# An antibody Fv at the surface of a DUF1653 protein

The starting design is an antibody Fv whose heavy chain (HC) and light chain (LC) both rest against a DUF1653 domain-containing protein from Pseudomonadota.

Target: MVRYRHYKGGIYELVCEATLESDPTVTMIVYKAANGTIWTRPASVFFELVEVDGATVPRFAPINQALPATGI

Starting design: VH: QVQLVQSGAEVKKPGASVKVSCKAFGYTFTSHRMHWVRQAPGQGLEWVGWITPAADEANYAQKFQGRVTMTRDTSISTAYMELSRLRSDDTAVYYCARQNRVLLALDIWGQGTMVTVSS VL: DIQMTQSPSSVSASVGDRVTIACRASESVFPLVNWYQQRPGKAPQLLIYATMHLQSGVPSRFSGSGSGTDFTLTINSLQPEDFATYYCQQRDDATWTFGGGTKLEIK

The predicted pose of the binder on its target:
């Protein structure tokens, strides 16, 4: 299971990639929030670097496989 | 079991064309892009392009634009790559490889097809 | 086009050694760098996907890391079966690019 940390702190699961029907050269990333809701963004937006407090960071950063259980 | 089985080795003269086939087994052929990757003797891997079998739509590396055509026949779960106007530096093993939509990587590879272009 | 520069092009190491292979992109790329292992005379096999995740059946001595332009594959406690050539690969929406490869030779 592949997970990502949003730069604002939220944890998301990667569900899959998909092809955008209206433009087949565009890849959509389908991902799941902690509350179970499912979202999609273009890969170019999902993997984009953003500026936060003068630093450049991933919008969604890959999470190490050894990530400890949250809050327990 | 999931596998990709490719057509046999080819020997061609410069200026000819070659068409390599890749038959898919054990998964829904139309649900995954198929890639072609080549490897010249003693050299590294070079991406040629991909086809989306459901839509018969392909995207090629710039180096191969105008010389490569990727097609498929969904009734027999087979992808094809045709390379035209062959030259000696097209001598390579040509692989097909499946794009995994969850892993976002090439998870299943064919055995390779040797194409030799010699004068 | 994005270029992927792999270093070293070859490395000779002993069983039990730690080996690190680097891959550098010509510009910042998606953290979707994959690594493939190719044994002589065989097709490549997926080793690591999404920069750091092991493909099913890959031993835990393999690891991947990196972001932006700099990515690494590390093999801890090198084993004889690890003799192979390793390729990094980046992707975006449409275009995929392999590194030049690193041939790992066991002393």
């Amino acid at each position: 299971m592949v997970r990502y940390r949003h730069y604002k702190g939220g944890i998301y699961e990667l569900v899959c990639e998909a092809t955008l029907e209206s433009d087949p050269t565009v890849t959509m990333i389908v991902y799941k929030a902690a509350n179970g809701t499912i979202w999609t963004r273009p890969a170019s937006v999902f993997f984009e670097l953003v500026e936060v407090d003068g630093a450049t960071v991933p919008r969604f950063a890959p999470i190490n496989q050894a990530l400890p259980a949250t809050g327990i | 079991q999931v596998q990709l089985v490719q057509s046999g080795a080819e020997v061609k003269k410069p200026g000819a064309s070659v068409k390599v086939s890749c038959k898919a087994f054990g998964y829904t052929f139309t649900s995954h892009r198929m890639h072609w990757v080549r490897q010249a003797p003693g050299q590294g891997l070079e991406w040629v392009g991909w086809i989306t079998p459901a839509a018969d739509e392909a995207n090629y590396a710039q180096k191969f634009q105008g010389r490569v055509t990727m097609t498929r026949d969904t009734s027999i779960s087979t992808a094809y790559m045709e390379l035209s106007r062959l030259r000696s530096d097209d001598t390579a093993v040509y692989y097909c490889a499946r794009q995994n939509r969850v892993l976002l990587a090439l998870d299943i590879w064919g055995q390779g097809t040797m194409v030799t272009v010699s004068s | 086009d994005i270029q992927m520069t792999q270093s070293p092009s070859s490395v000779s190491a002993s069983v039990g050694d730690r080996v690190t292979i680097a891959c550098r992109a010509s510009e910042s790329v998606f953290p979707l760098v994959n690594w493939y292992q190719q044994r002589p005379g065989k097709a490549p096999q997926l080793l690591i996907y999404a920069t750091m995740h092991l493909q099913s059946g890959v031993p835990s001595r393999f690891s991947g890391s990196g972001s932006g332009t700099d990515f690494t594959l590390t093999i801890n406690s090198l084993q004889p079966e690890d003799f192979a050539t390793y390729y990094c690969q980046q992707r975006d929406d449409a275009t995929w690019t392999f590194g030049g490869g690193t041939k790992l030779e066991i002393k």

All structures and effects on binding described here are computed, and none has been measured in a laboratory. Numbering is sequential along each chain, and residues without an HC or LC label belong to the target.

Three binder residues converge on E17, in a target strand: LC R91 forms a salt bridge, HC Q99 a hydrogen bond, and HC R101 a backbone-to-backbone hydrogen bond. HC L104 lies against E17 and L14. LC F30, LC P31 and LC L32 gather around the helical residue F47, while HC R33 bonds to the loop backbone at P24 and LC D93 bonds to T27. Each round alters the incumbent, the best design so far, and is compared with it.

## The E17 strand and the adjoining loop

Round 1 combines HC R101G/L104T with LC P31V, replacing residues that touch E17, L14 and F47. Introducing these changes lowers predicted affinity, and the starting design stays. The variant has no reliable modelled placement. Glycine may loosen CDR-H3 and threonine may cover the strand less well, but neither is tested alone.

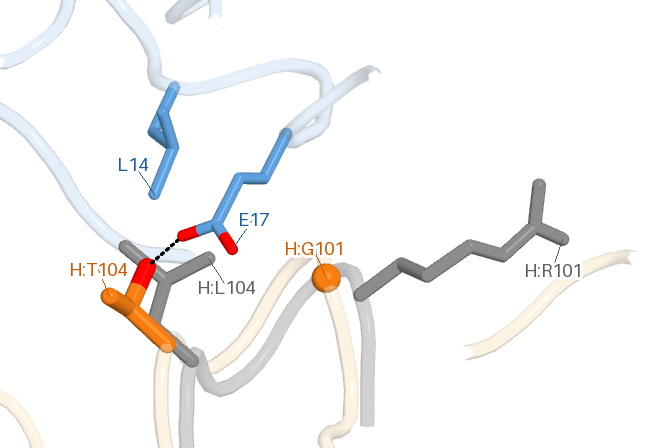
HC R101G/L104T beside target L14 and E17, with old side chains in gray, new ones in orange and target residues in blue. Dashes in these pictures mark polar contacts in a single prediction; the text counts only contacts that most of the models share.

Round 2 pairs HC R101Y, at the backbone bond to E17, with LC L32V, against F47. The pair is predicted to be binding-neutral and is not kept. Tyrosine preserves the bond and leans on E17, while valine still reaches F47. A bond made through the main chain plausibly leaves some freedom in the side chain.

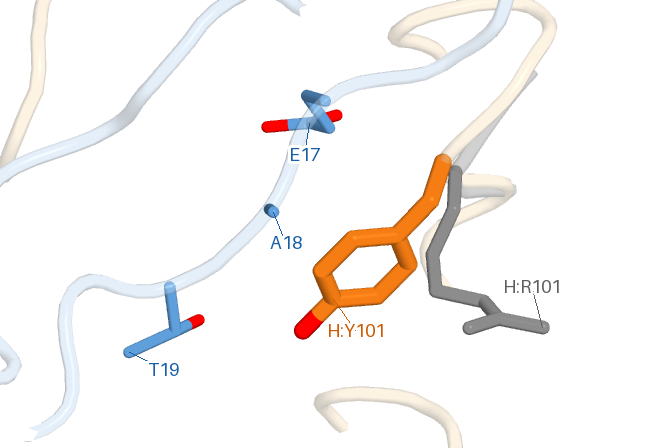
HC R101Y with target E17, A18 and T19.

Round 3 makes HC T52L/A55R, at two CDR-H2 positions without persistent target contact. Carrying both, the binder is expected to bind better, and it becomes the incumbent. Leucine grazes T19 and P24, and arginine just reaches E21. LC A94 gains contact with T25 as HC E57 eases off P24. Added nonpolar surface and a positive charge near E21 may both help, although such light contacts explain little.

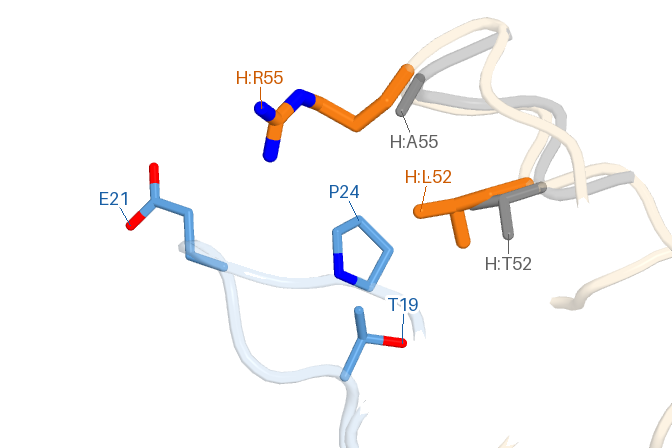
HC T52L/A55R with target T19, E21 and P24.

## The F47 helix and its surroundings

Round 4 joins HC R101I, at the E17 backbone bond, to LC P31W, where proline touches F47 and P62 in the incumbent. Computed affinity turns out lower, so both are dropped. Isoleucine keeps the bond and meets C16. Tryptophan spreads over T27, A43 and F47, and LC D93 gains hydrogen bonds to T27, but LC F30 loses A43, S44 and F47. The indole appears to displace its neighbour from the helix.

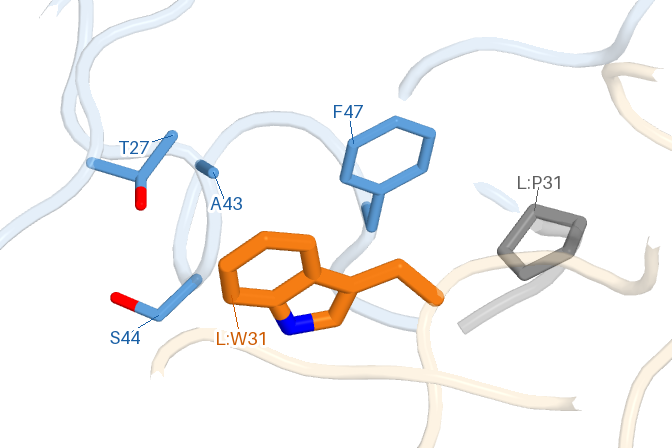
LC P31W near target T27, A43, S44 and F47, with the old binder laid onto the new pose.

Round 5 brings together HC L104N and LC L32F/M52L. The old residues lie against L14 and E17, against F47, and against P62 and N64, respectively. Introducing the three sharply lowers predicted affinity, and the incumbent stands. No dependable pose emerges. A polar amide beside L14 or a bulky ring beside F47 could be responsible.

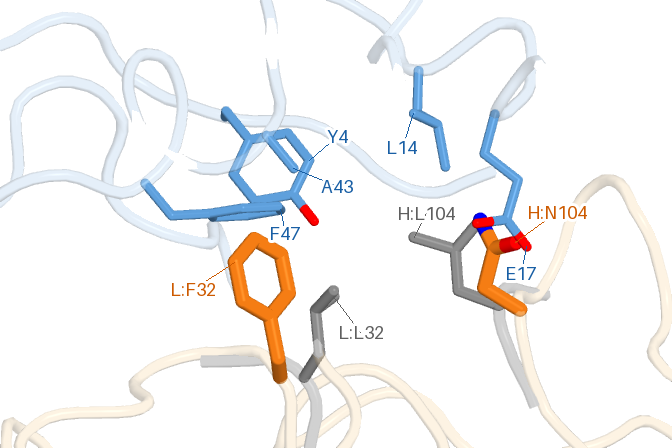
HC L104N and LC L32F near target L14, E17 and F47, with the variant laid onto the earlier design's pose.

Round 6 tests HC R33Q with LC M52L/L54S. The arginine bonds to T19 and the P24 backbone, the methionine touches P62 and N64, and LC L54 has no lasting contact. The set is a predicted loss for binding and is discarded. LC L52 keeps methionine's partners, but glutamine holds only T19, and LC D93 no longer rests on T27. The missing P24 bond, perhaps beyond glutamine's reach, is a plausible cause.

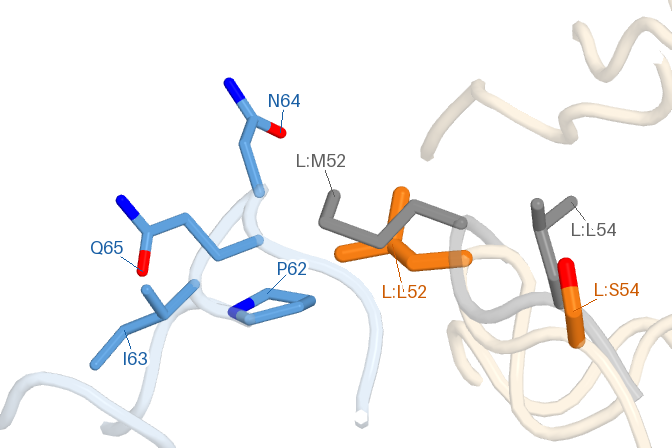
LC M52L/L54S with target P62, I63, N64 and Q65.

Round 7 makes the single change LC L32W, where leucine contacts F47. With tryptophan, the binder is modelled to bind far worse than the incumbent, which remains. The variant cannot be placed with confidence, but the penalty belongs to this position, and the space beside F47 is probably too tight for an indole.

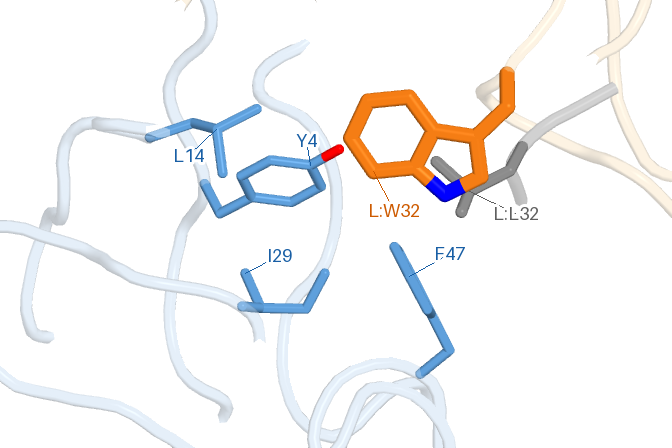
LC L32W among target Y4, L14, I29 and F47.

## The P24 loop and the light-chain contacts

Round 8 makes HC E57Y, where glutamate only brushes P24. Predicted affinity comes out higher, and the change is carried forward. Tyrosine lies against both P24 and T25. Aromatic rings pack well on proline, which probably suits this loop better than a carboxylate does.

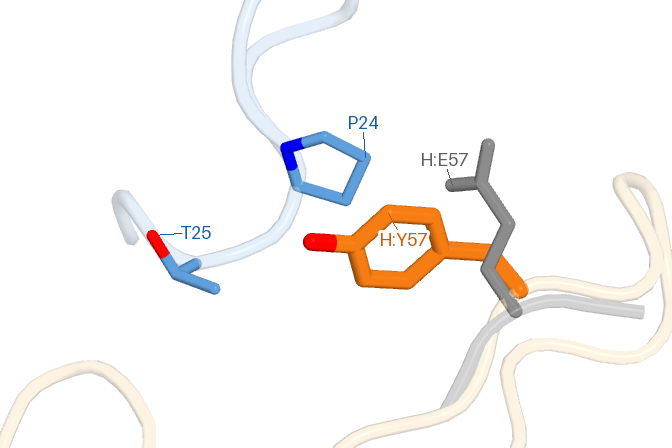
HC E57Y with target P24 and T25.

Round 9 tries LC F30Y/M52S/H53L. Phenylalanine covers A43, S44 and F47, methionine now only skims P62 and I63, and histidine touches V2 and Q65. Introducing the set raises predicted affinity, giving a new incumbent. Tyrosine keeps the helix contacts and adds a hydrogen bond to the S44 backbone. Serine grazes P62, while leucine settles on P62 and N64. Elsewhere, HC V102 gains V2, HC L104 trades L14 for F47, and LC P31 leaves P62. The benefit could come from the new bond, the repacking or both.

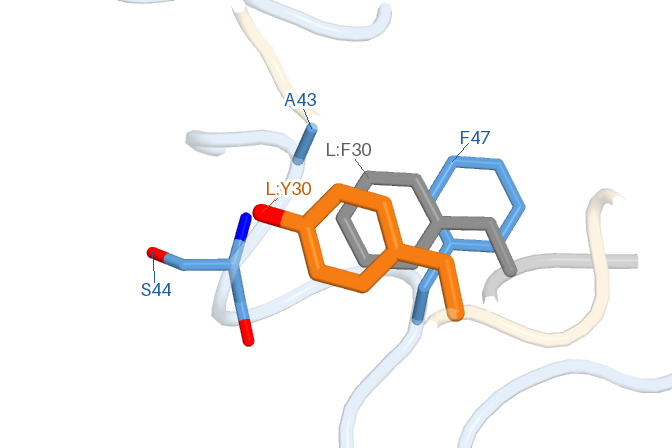
LC F30Y with target A43, S44 and F47.

Round 10 couples HC V102I, against V2, with LC D93T, where aspartate touches V26 and hydrogen-bonds with T27. The pair is a loss for modelled binding and is set aside. Isoleucine adds L14. Threonine still touches T27 but bonds to the T25 backbone instead, suggesting that the T27 bonds are worth more than their replacements.

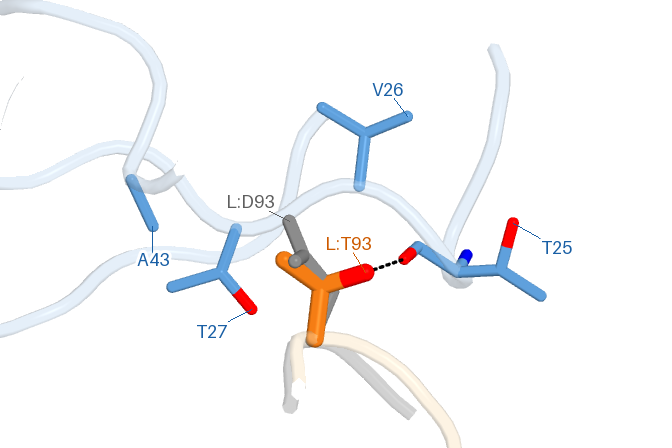
LC D93T with target T25, V26, T27 and A43.

Round 11 makes LC Y30W, replacing the tyrosine that covers the helix and bonds to S44. Carrying it, the binder is predicted to bind like the incumbent, which is retained. Tryptophan covers A43, S44 and F47 without the bond. Either its larger surface compensates or that bond contributes little.

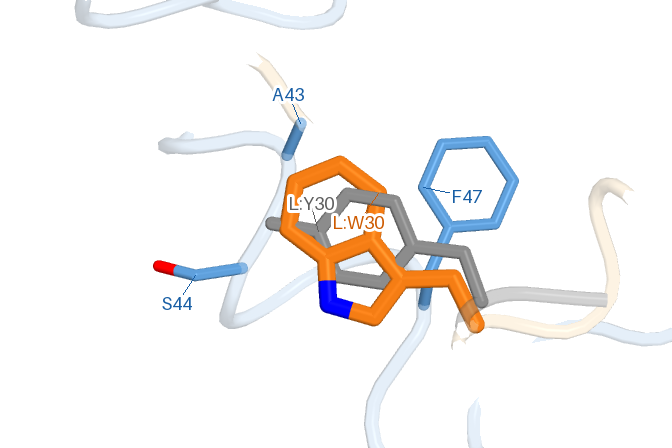
LC Y30W with target A43, S44 and F47.

Round 12 combines HC N100V with LC L53V/D93S. Asparagine lightly touches E17, leucine rests on P62 and N64, and aspartate holds V26 and T27. Computed affinity proves much lower, and nothing is kept. Without a trustworthy pose the cause is uncertain, although disturbed T27 bonding would agree with round 10.

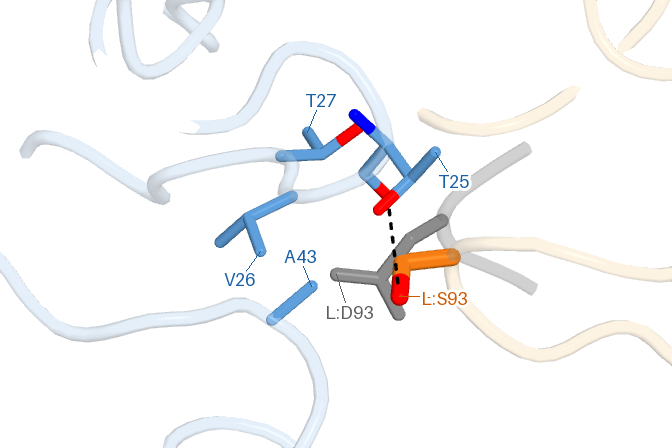
LC D93S with target T25, V26, T27 and A43.

## Across strand, loop and helix

Round 13 tests HC L52E with LC L32G/L54N. The three leucines respectively graze T19 and P24, contact F47, and make no stable contact. Introducing these changes greatly lowers predicted affinity, so the incumbent stays. Glutamate brushes only T19, glycine loses F47, and asparagine remains unengaged. CDR-H3 gains packing at C16 and E17, but the S44 bond and a T27 bond disappear. A cavity beside F47 is a likely contributor.

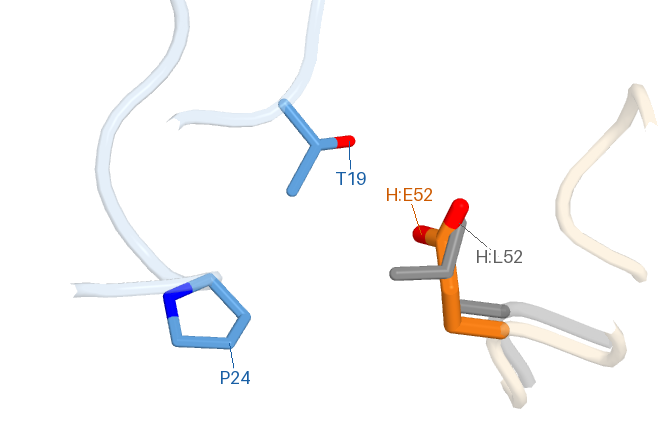
HC L52E with target T19 and P24.

Round 14 applies HC R33K/Q99H and LC Y30P, at residues bonded respectively to T19 and P24, to E17, and to S44. The combination is a large predicted loss and is dropped. Histidine keeps a bond to E17, but lysine makes only glancing contacts and proline retains only F47. Neighbouring contacts with V2 and T25 also go, as does a T27 bond. Loosening loop and helix together may explain the size of the loss.

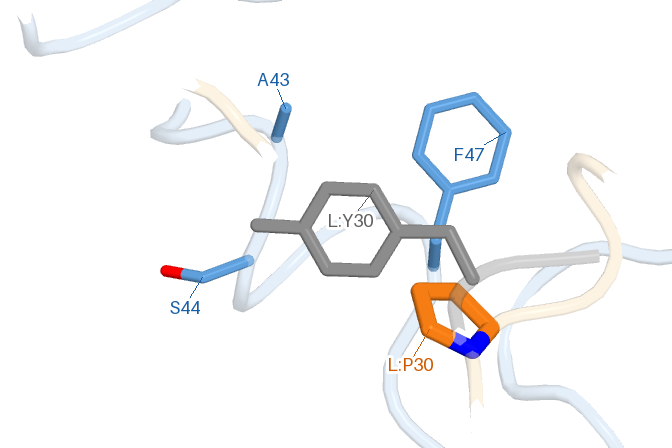
LC Y30P with target A43, S44 and F47.

Round 15 makes HC R101K with LC L53V/R91Y, altering the E17 backbone partner, the leucine on P62 and N64, and the salt-bridging arginine. So changed, the binder is expected to bind far worse and is not retained. Lysine keeps the backbone bond, valine merely skims I63, and LC D93 loses a T27 bond. Tyrosine touches F47 and hydrogen-bonds to E17 but cannot balance its charge, probably a substantial cost.

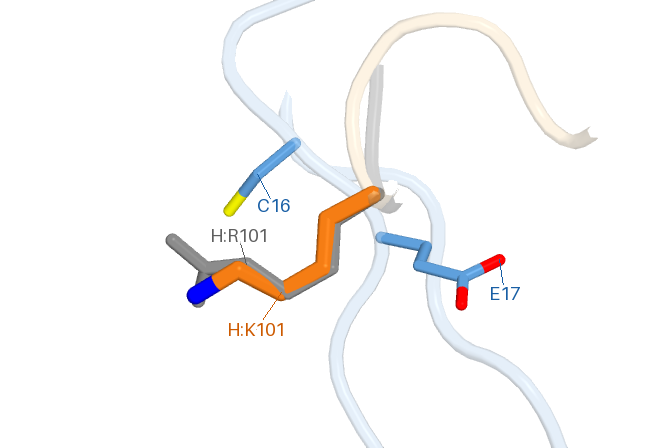
HC R101K with target C16 and E17.

Round 16 pairs HC Y57T, against P24, with LC L32Y, against F47. Predicted affinity turns out far lower, leaving the incumbent in place. Threonine still touches P24. The new tyrosine reaches F47, P58 and P62 and bonds to the F60 backbone, yet LC Y30 loses S44 and LC D93 loses a T27 bond. Accommodating the ring seems to shift the light chain, though removing the HC tyrosine may also matter.

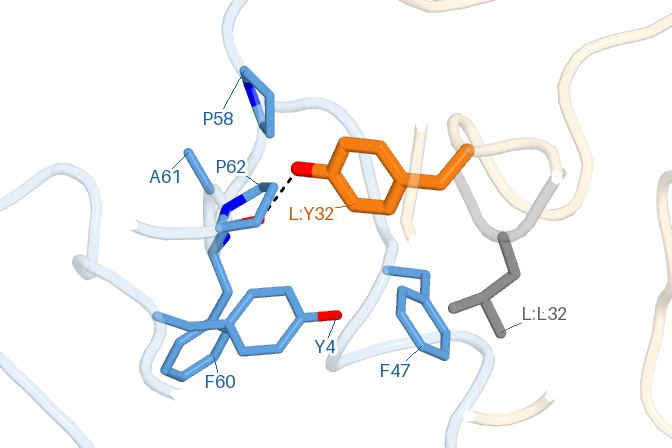
LC L32Y among target F47, P58, F60 and P62.

## The whole interface

The best design is that of round 9, carrying HC T52L/A55R/E57Y and LC F30Y/M52S/H53L. It is predicted to bind far better than the start. In its confidently modelled interface, HC R55 bonds to the E21 backbone.

Final design: VH: QVQLVQSGAEVKKPGASVKVSCKAFGYTFTSHRMHWVRQAPGQGLEWVGWILPARDYANYAQKFQGRVTMTRDTSISTAYMELSRLRSDDTAVYYCARQNRVLLALDIWGQGTMVTVSS VL: DIQMTQSPSSVSASVGDRVTIACRASESVYPLVNWYQQRPGKAPQLLIYATSLLQSGVPSRFSGSGSGTDFTLTINSLQPEDFATYYCQQRDDATWTFGGGTKLEIK

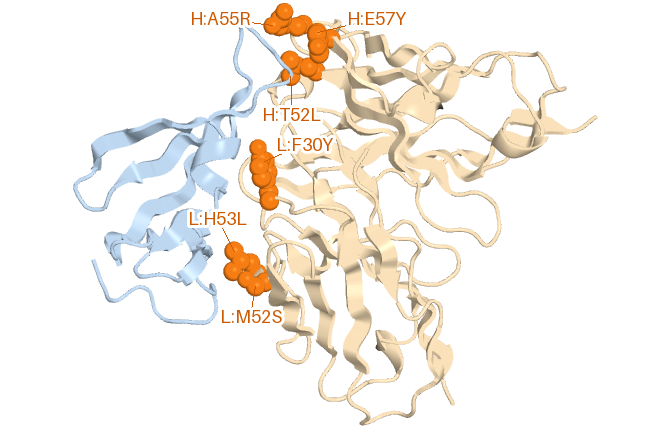
The final complex, with the target pale blue, the binder pale orange and side chains that differ from the start as orange spheres.

The predictions favor a polar centre on E17, with a positive charge at LC R91, a hydrogen-bonding side chain at HC Q99 and nonpolar cover from HC L104. The backbone bond from HC R101 survives several side chains. At the F47 helix, they favor an aromatic ring at LC 30, proline at LC 31, and leucine or valine at LC 32. From T19 to T27, the preferred set is HC R33, HC L52 with HC R55, HC Y57 and LC D93, while LC L53 covers P62 and N64.

The clearest thing to avoid is tryptophan at LC 32. Other aromatics or glycine there, bulk at LC 31, and replacement of HC R33, LC R91 or LC D93 are also disfavored in the predictions, although that evidence comes only from combined changes.